Biochemist: The target is a YpoC-like domain-containing protein from Sporosarcina, possibly just one domain of it. Its helices and loops mix greasy side chains with charged ones. How can a nanobody cover the former without stranding the latter?

The target sequence is MLNYKNRDHEVLNSYWDKWLGLSDEIAAALKQKDRKVVPLMETAINNYSEMLSSFVFIEPTAVEDTSQAIEPLNGHERLLFIREKMNREFAYIQLKALYSEAQKKAVSLLARNMIKSR

The starting nanobody, numbered sequentially, is QVQLQESGGGLVQAGGSLRLSCAASGSLTSGARMGWYRQAPGKQRELVAAIVRGGLTRYANSVKGRFTISRDNAANTVYLQMNSLKPEDTAVYYCNVVQYSVDLGRQNYWGQGTQVTVSS

Predicted structure:
Amino acid sequence: MLNYKNRDHEVLNSYWDKWLGLSDEIAAALKQKDRKVVPLMETAINNYSEMLSSFVFIEPTAVEDTSQAIEPLNGHERLLFIREKMNREFAYIQLKALYSEAQKKAVSLLARNMIKSR
Amino acid sequence: QVQLQESGGGLVQAGGSLRLSCAASGSLTSGARMGWYRQAPGKQRELVAAIVRGGLTRYANSVKGRFTISRDNAANTVYLQMNSLKPEDTAVYYCNVVQYSVDLGRQNYWGQGTQVTVSS
Repeated sequence: MLNYKNRDHEVLNSYWDKWLGLSDEIAAALKQKDRKVVPLMETAINNYSEMLSSFVFIEPTAVEDTSQAIEPLNGHERLLFIREKMNREFAYIQLKALYSEAQKKAVSLLARNMIKSR
Repeated sequence: QVQLQESGGGLVQAGGSLRLSCAASGSLTSGARMGWYRQAPGKQRELVAAIVRGGLTRYANSVKGRFTISRDNAANTVYLQMNSLKPEDTAVYYCNVVQYSVDLGRQNYWGQGTQVTVSS
């Protein structure tokens, strides 16, 4: 199914590329102790949440809630803690971990669907 | 919290068309997936079609080419245009929203359903 490959990868890449840009800006703002770190972190947190809810098209024959499949272990509790500490470098490090873990799970799911579609 | 209201079901002859609508009210996130499921008597509920805010769509194989899902993001409304209807399309059709938010985590909402009956 050629359309699954293009569309599912486009969804993942759109959110991932936005995160990479935000991550660079957040790191710079933290280094300079710039108050922009909080709105940048808010944007990154919202982008993460949208990635989880939008990544739904992996399974070819039935709609499963793939946000549950790619959410990291204890992901919601970790995200709430990050939300409370948005101006701290620790929160940025933890958000980077959430993104990384979710992205790895999503790549794994996409790889399974490519095998089924061959 | 999200509330869903379906409309547009009814009785139609085989070969006919219907358009289902589902209006979402409340706190719908920009990343929400909206979709339609159906359940015929004695069968399991099955996906018919789904659409995300960016416009990506998914269809059950049994409806490809006949049904079209679309979405009005400003109105938080999802539509299902059903053409070339067959008796086997007879079912209760349910609107569904899946989303994720920071405050609530994963959320899954269902409408009450609207009956579609296709007579031969």

Structural biologist: None of these binders has been made or assayed, so structures and outcomes alike are computed. Each variant is compared with the reference, the best design so far. Substitutions are always in the binder.

Biochemist: Binder G31 grazes target E50, S53 and S54, L56 rests on target R7 and V11, and Y100 lies against target S49 and L52 and hydrogen-bonds to E71. Do G31Q, L56E and Y100V help or hurt?

Structural biologist: They are predicted to hurt. The pose shifts, and Q31 hydrogen-bonds to target S54, but E56 sits near target D8 and V100 misses E71. Charge repulsion and the missing ring may both contribute.

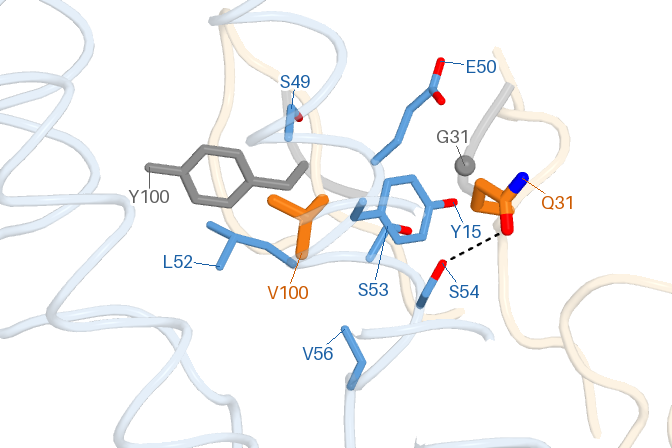
Y100V and G31Q near target L52, S53 and S54, with old side chains gray, new ones orange and target residues blue. Dashes in these pictures mark polar contacts in a single prediction; the text goes by what most predictions agree on, which may be fewer bonds.

Biochemist: Binder V52 contacts target S54 and F57, V102 contacts target L79 and R83, and L104 skims target H76. Would V52W, V102Q and L104Q alter binding?

Structural biologist: Yes, predicted binding weakens. W52 and Q102 find hydrogen bonds, but Q102 gives up target L79 and a backbone bond to H76. That spot may prefer a compact hydrophobic group.

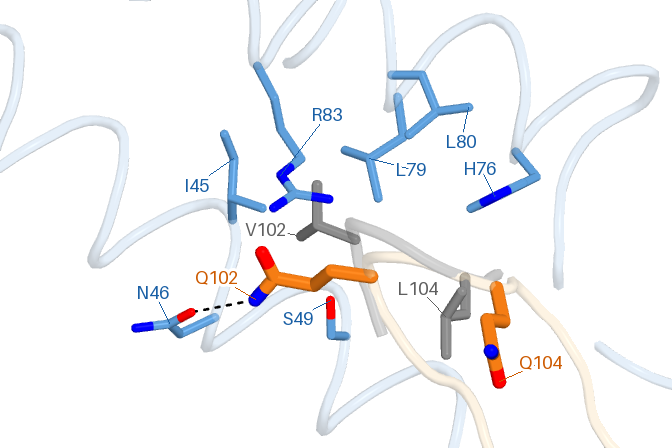
V102Q and L104Q with target N46, H76, L79 and R83.

Biochemist: Binder R106 forms a salt bridge with target D65 and leans on Q68. Is R106F harmful or helpful?

Structural biologist: Helpful, in the model, and it becomes the reference. The pose shifts and the ring settles against target L52, V56 and E71. Burying nonpolar surface probably repays more than the salt bridge, which had to compete with water.

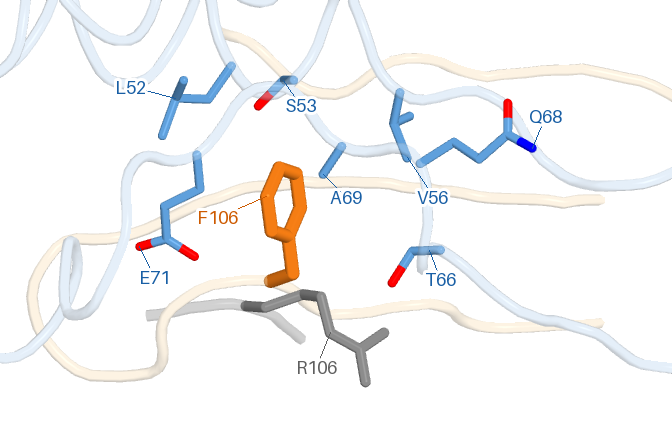
R106F with target L52, V56 and E71.

Biochemist: How do V52T, V102I and F106R fare? Binder V52 touches target S54, V102 touches target L79, L80 and R83, and F106 covers that greasy patch.

Structural biologist: Far worse, by prediction. T52 hardly reaches target S54, I102 trades target L80 for I45, and R106 turns to target T66. Uncovering the patch is a likely cost.

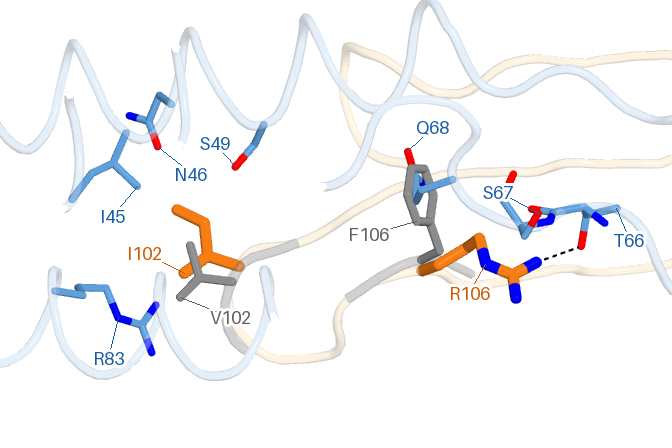
V102I and F106R with target I45, T66 and R83.

Biochemist: Binder L56 sits on target V11, V102 on L79 and F106 on L52. Do L56N, V102R and F106R hold the target more firmly?

Structural biologist: No, much less firmly in the prediction, with no reliable pose. All three replace hydrophobic groups with polar ones, but their effects cannot be separated.

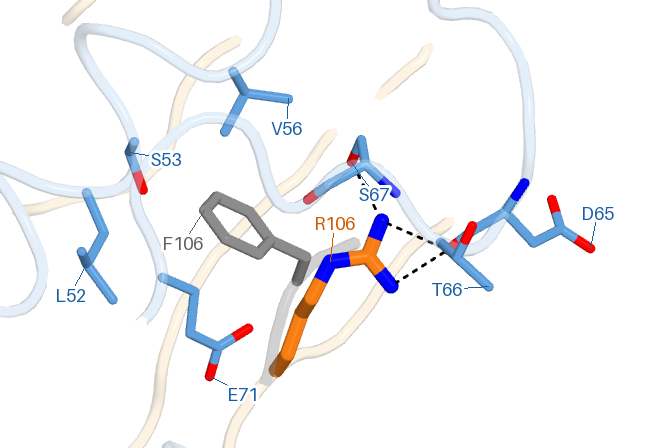
F106R with target L52, V56 and D65.

Biochemist: Binder R33 brushes target S53, V56 and I58, while V102 and F106 sit as before. Do R33D, V102I and F106Q improve complementarity?

Structural biologist: No, predicted binding worsens sharply, and the placement is uncertain. Aspartate and glutamine would plausibly be poor partners for the nonpolar surface around target V56.

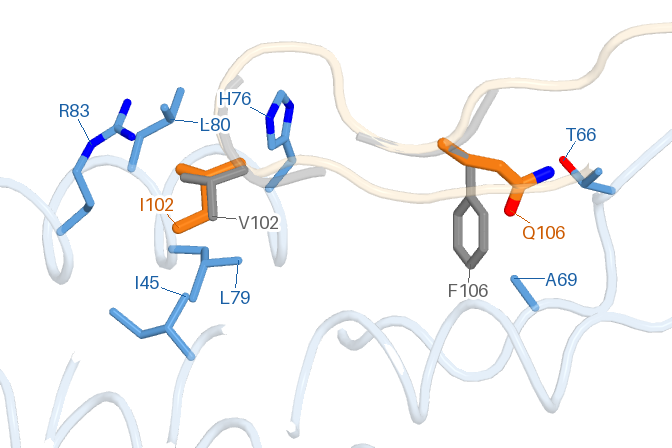
V102I and F106Q, laid onto the earlier design's pose, with target T66, L79 and R83.

Biochemist: Binder L28 and Q107 have no lasting target contacts, whereas F106 covers target L52 and V56. Do L28I, F106R and Q107E help or hurt?

Structural biologist: They hurt the modelled binding. I28 and E107 remain unengaged, and R106 only skims target D65 and S67. Losing the ring is the likeliest cause.

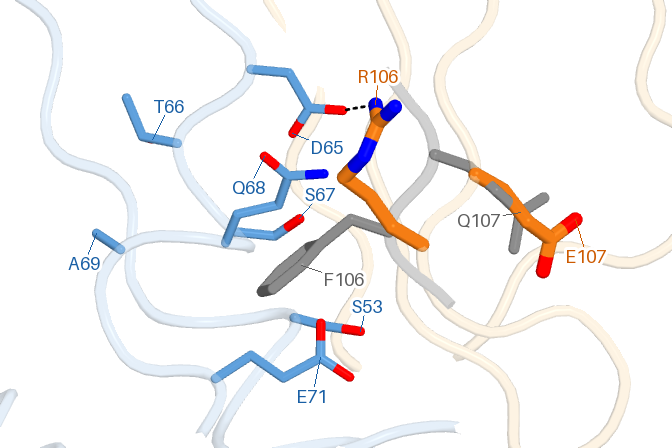
F106R and Q107E with target D65, S67 and E71.

Biochemist: Binder Y100 spans target S49, L52, E71 and L79. S101 grazes target H76, to which the G105 backbone hydrogen-bonds. Would Y100V, S101Q and G105H change binding?

Structural biologist: Yes, it is expected to be far weaker, and no dependable pose emerges. Valine cannot span what tyrosine does, and histidine may crowd the glycine's place.

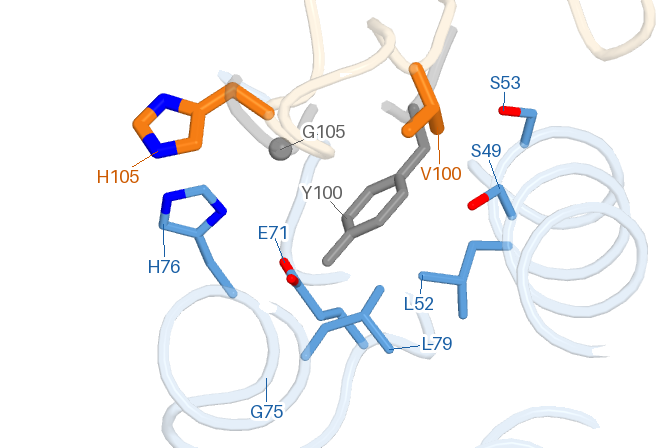
Y100V and G105H with target L52, E71 and H76.

Biochemist: Binder R58 pairs with target D8, V98 contacts target V56 and I58, and G105 bonds to target H76. Are R58Y, V98I and G105N harmful or helpful?

Structural biologist: Very harmful, computationally. Without a trustworthy pose there are no contacts to explain it, though position 105 may need glycine's backbone freedom.

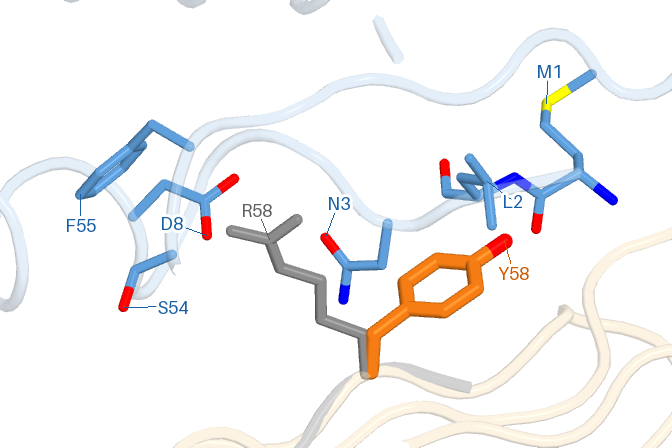
R58Y, laid onto the earlier design's pose, with target L2, D8 and F55.

Biochemist: Binder R58 and D103 form salt bridges with target D8 and R83 respectively, and F106 lies on target L52, V56 and E71. How do R58K, D103G and F106V compare?

Structural biologist: They are predicted to fare much worse. K58 keeps its bridge, but G103 has none, and V106 reaches only target V56. The pose shifts and binder G105 releases target H76. The damage probably lies in CDR3.

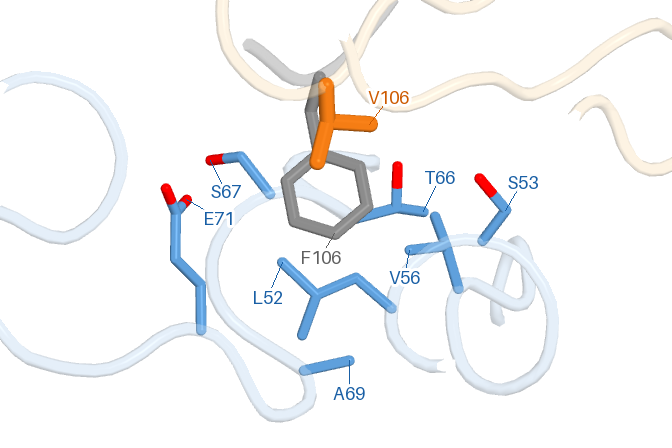
F106V with target L52, V56 and E71.

Biochemist: Binder R33 only brushes target S53, V56 and I58, G35 has no steady contact, and V52 touches target S54. Do R33P, G35V and V52I give a firmer hold?

Structural biologist: Yes, firmer by prediction, and this is the new reference. In a shifted pose, P33 meets target V56 and I58, V35 also meets I58, and I52 grazes it. Binder Y37 hydrogen-bonds to the target E59 backbone, while R58 loses its salt bridge. Together the substitutions seem to enclose a hydrophobic stretch of target loop.

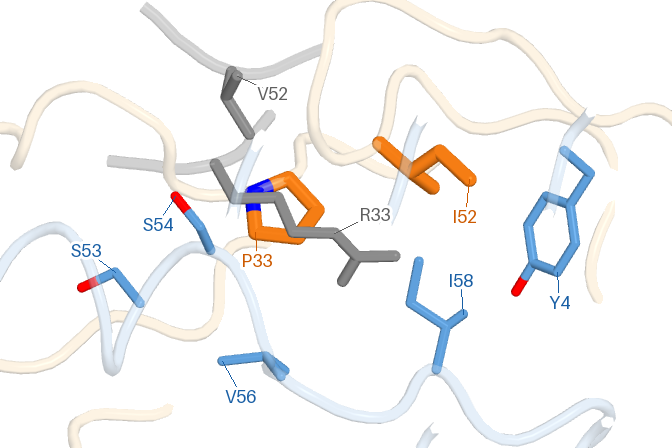
R33P and V52I with target S54, V56 and I58.

Biochemist: Binder G54 skims target R7 and V11, R58 is now unengaged, and Y100 still bonds to target E71. Do G54E, R58F and Y100I improve the fit?

Structural biologist: No, modelled binding worsens greatly. The pose moves, E54 finds no steady partner, and F58 touches target L2. I100 contacts only target L52 and S53, again suggesting that tyrosine's reach matters.

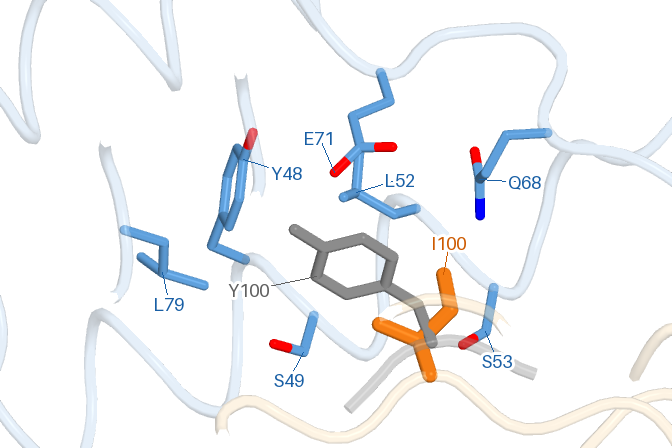
Y100I with target L52, S53 and E71.

Biochemist: Binder G54 is as before, Q99 grazes target S53, and V102 contacts target I45, L79 and R83. Do G54L, Q99N and V102L help or hurt?

Structural biologist: They hurt badly in the prediction. L54 and N99 hold nothing steadily, L102 loses target L79, and binder Y100 loses its bonds to target S53 and E71. A larger residue at 102 may displace its neighbors.

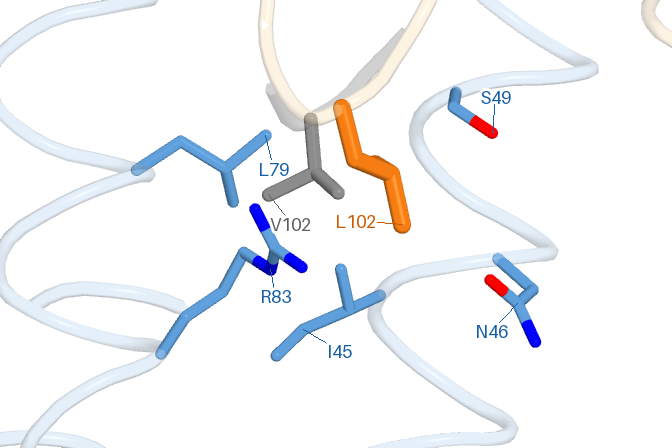
V102L with target I45, L79 and R83.

Biochemist: Binder L56 rests on target Y4 and R7, V98 on target V56, and L104 skims target H76. Would L56V, V98P and L104T make a difference?

Structural biologist: Yes, predicted binding strengthens, and all three enter the reference. Binder V56 keeps only target R7, P98 and T104 keep their predecessors' contacts, and binder L47 gains target I58. Such small changes hardly explain the gain, though proline might stiffen CDR3.

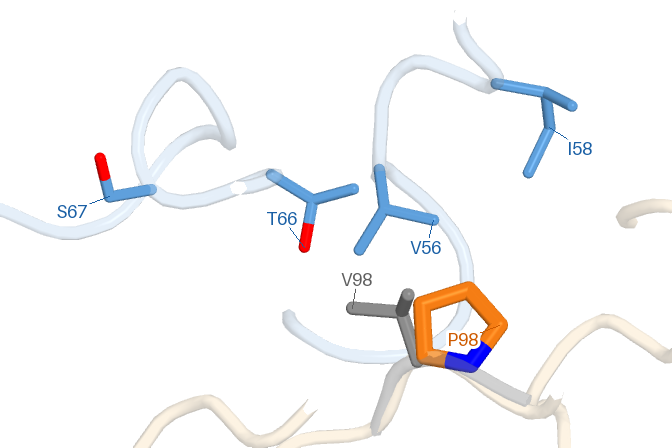
V98P with target V56 and I58.

Biochemist: Binder S30 touches target E50, Y100 spans target S49, L52, E71 and L79, and D103 pairs with target R83. Are S30Y, Y100N and D103E harmful or helpful?

Structural biologist: Markedly harmful, as modelled. Y30 and E103 keep their partners, but N100 loses target E71 and L79, and binder R53 loses a salt bridge with target D8. Asparagine's backbone hydrogen bonds apparently cannot replace the ring.

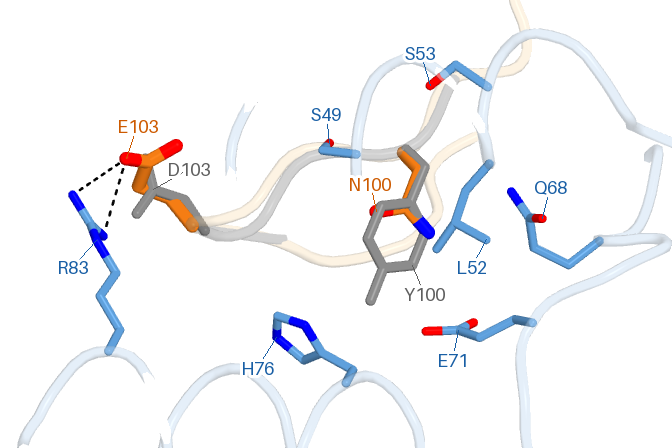
Y100N and D103E with target L52, E71 and R83.

Biochemist: Binder A32 grazes target S53, the G54 backbone bonds to target R7, and V102 sits among target I45, L79 and R83. How do A32T, G54L and V102R fare?

Structural biologist: Worse, by prediction. T32 bonds to target S53, L54 exchanges target R7 for V11, and R102 pairs with target E42. However, R102 leaves target L79 and H76 and brings positive charge beside R83, which may outweigh the new bonds.

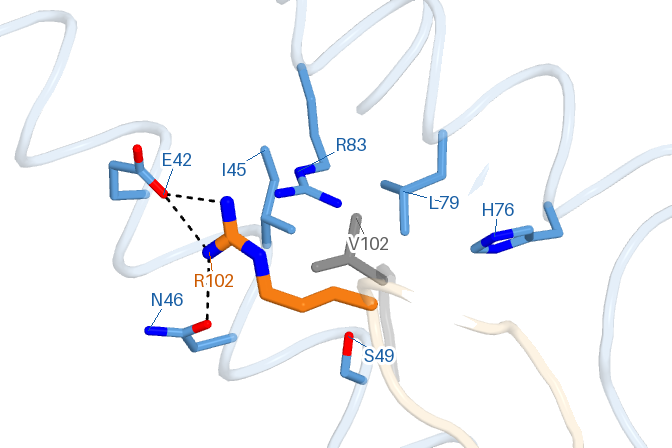
V102R with target E42, L79 and R83.

Biochemist: Binder Y100 holds target L52 and E71, G105 bonds to target H76, and F106 now touches just target V56. Do Y100R, G105S and F106L tighten the grip?

Structural biologist: No, the computed grip is far looser, with no credible pose. Removing both rings and the glycine may undo the fit of CDR3.

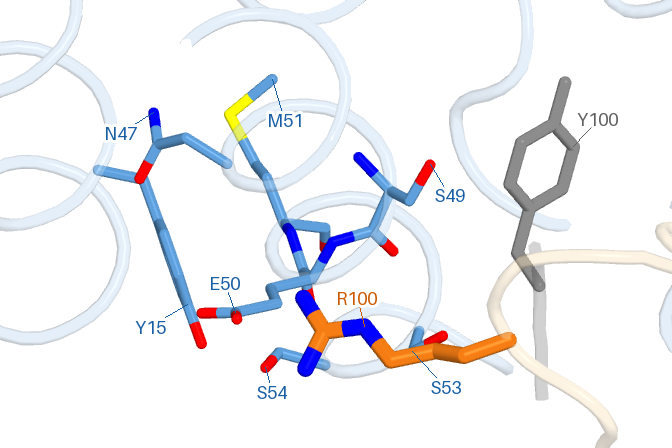
Y100R, laid onto the earlier design's pose, with target S49, E50 and S53.

Biochemist: Which design is best overall?

Structural biologist: The one carrying R33P, G35V, V52I, L56V, V98P, L104T and R106F. It is predicted to bind far better than the start, with a confidently modelled interface.

Its sequence is QVQLQESGGGLVQAGGSLRLSCAASGSLTSGAPMVWYRQAPGKQRELVAAIIRGGVTRYANSVKGRFTISRDNAANTVYLQMNSLKPEDTAVYYCNVPQYSVDTGFQNYWGQGTQVTVSS

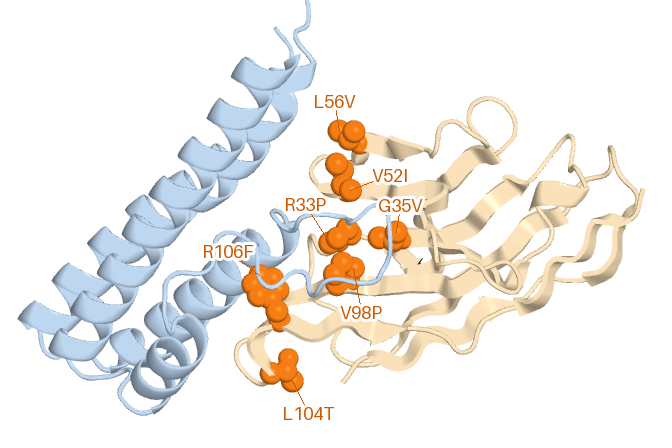
The final complex, with the target pale blue, the binder pale orange and side chains that differ from the start as orange spheres.

Biochemist: So what does this target want from a binder?

Structural biologist: The predictions favor hydrophobic cover for target V56 and I58, supplied by binder P33, V35, L47, I52, P98 and F106. Only the phenylalanine was assessed alone, so the other preferences are inferences.

They also favor tyrosine at binder 100 to reach target L52, L79 and E71, a compact valine at 102, an acid at 103 facing target R83, and glycine at 105 beside target H76. Binder G54 and R53 meet target R7 and D8, and framework Y37 bonds to the backbone of the target loop.

The models argue against removing either CDR3 ring, enlarging positions 54, 102 or 105, and placing like charges beside target D8 or R83. Here, new polar bonds seldom appear to repay lost hydrophobic packing.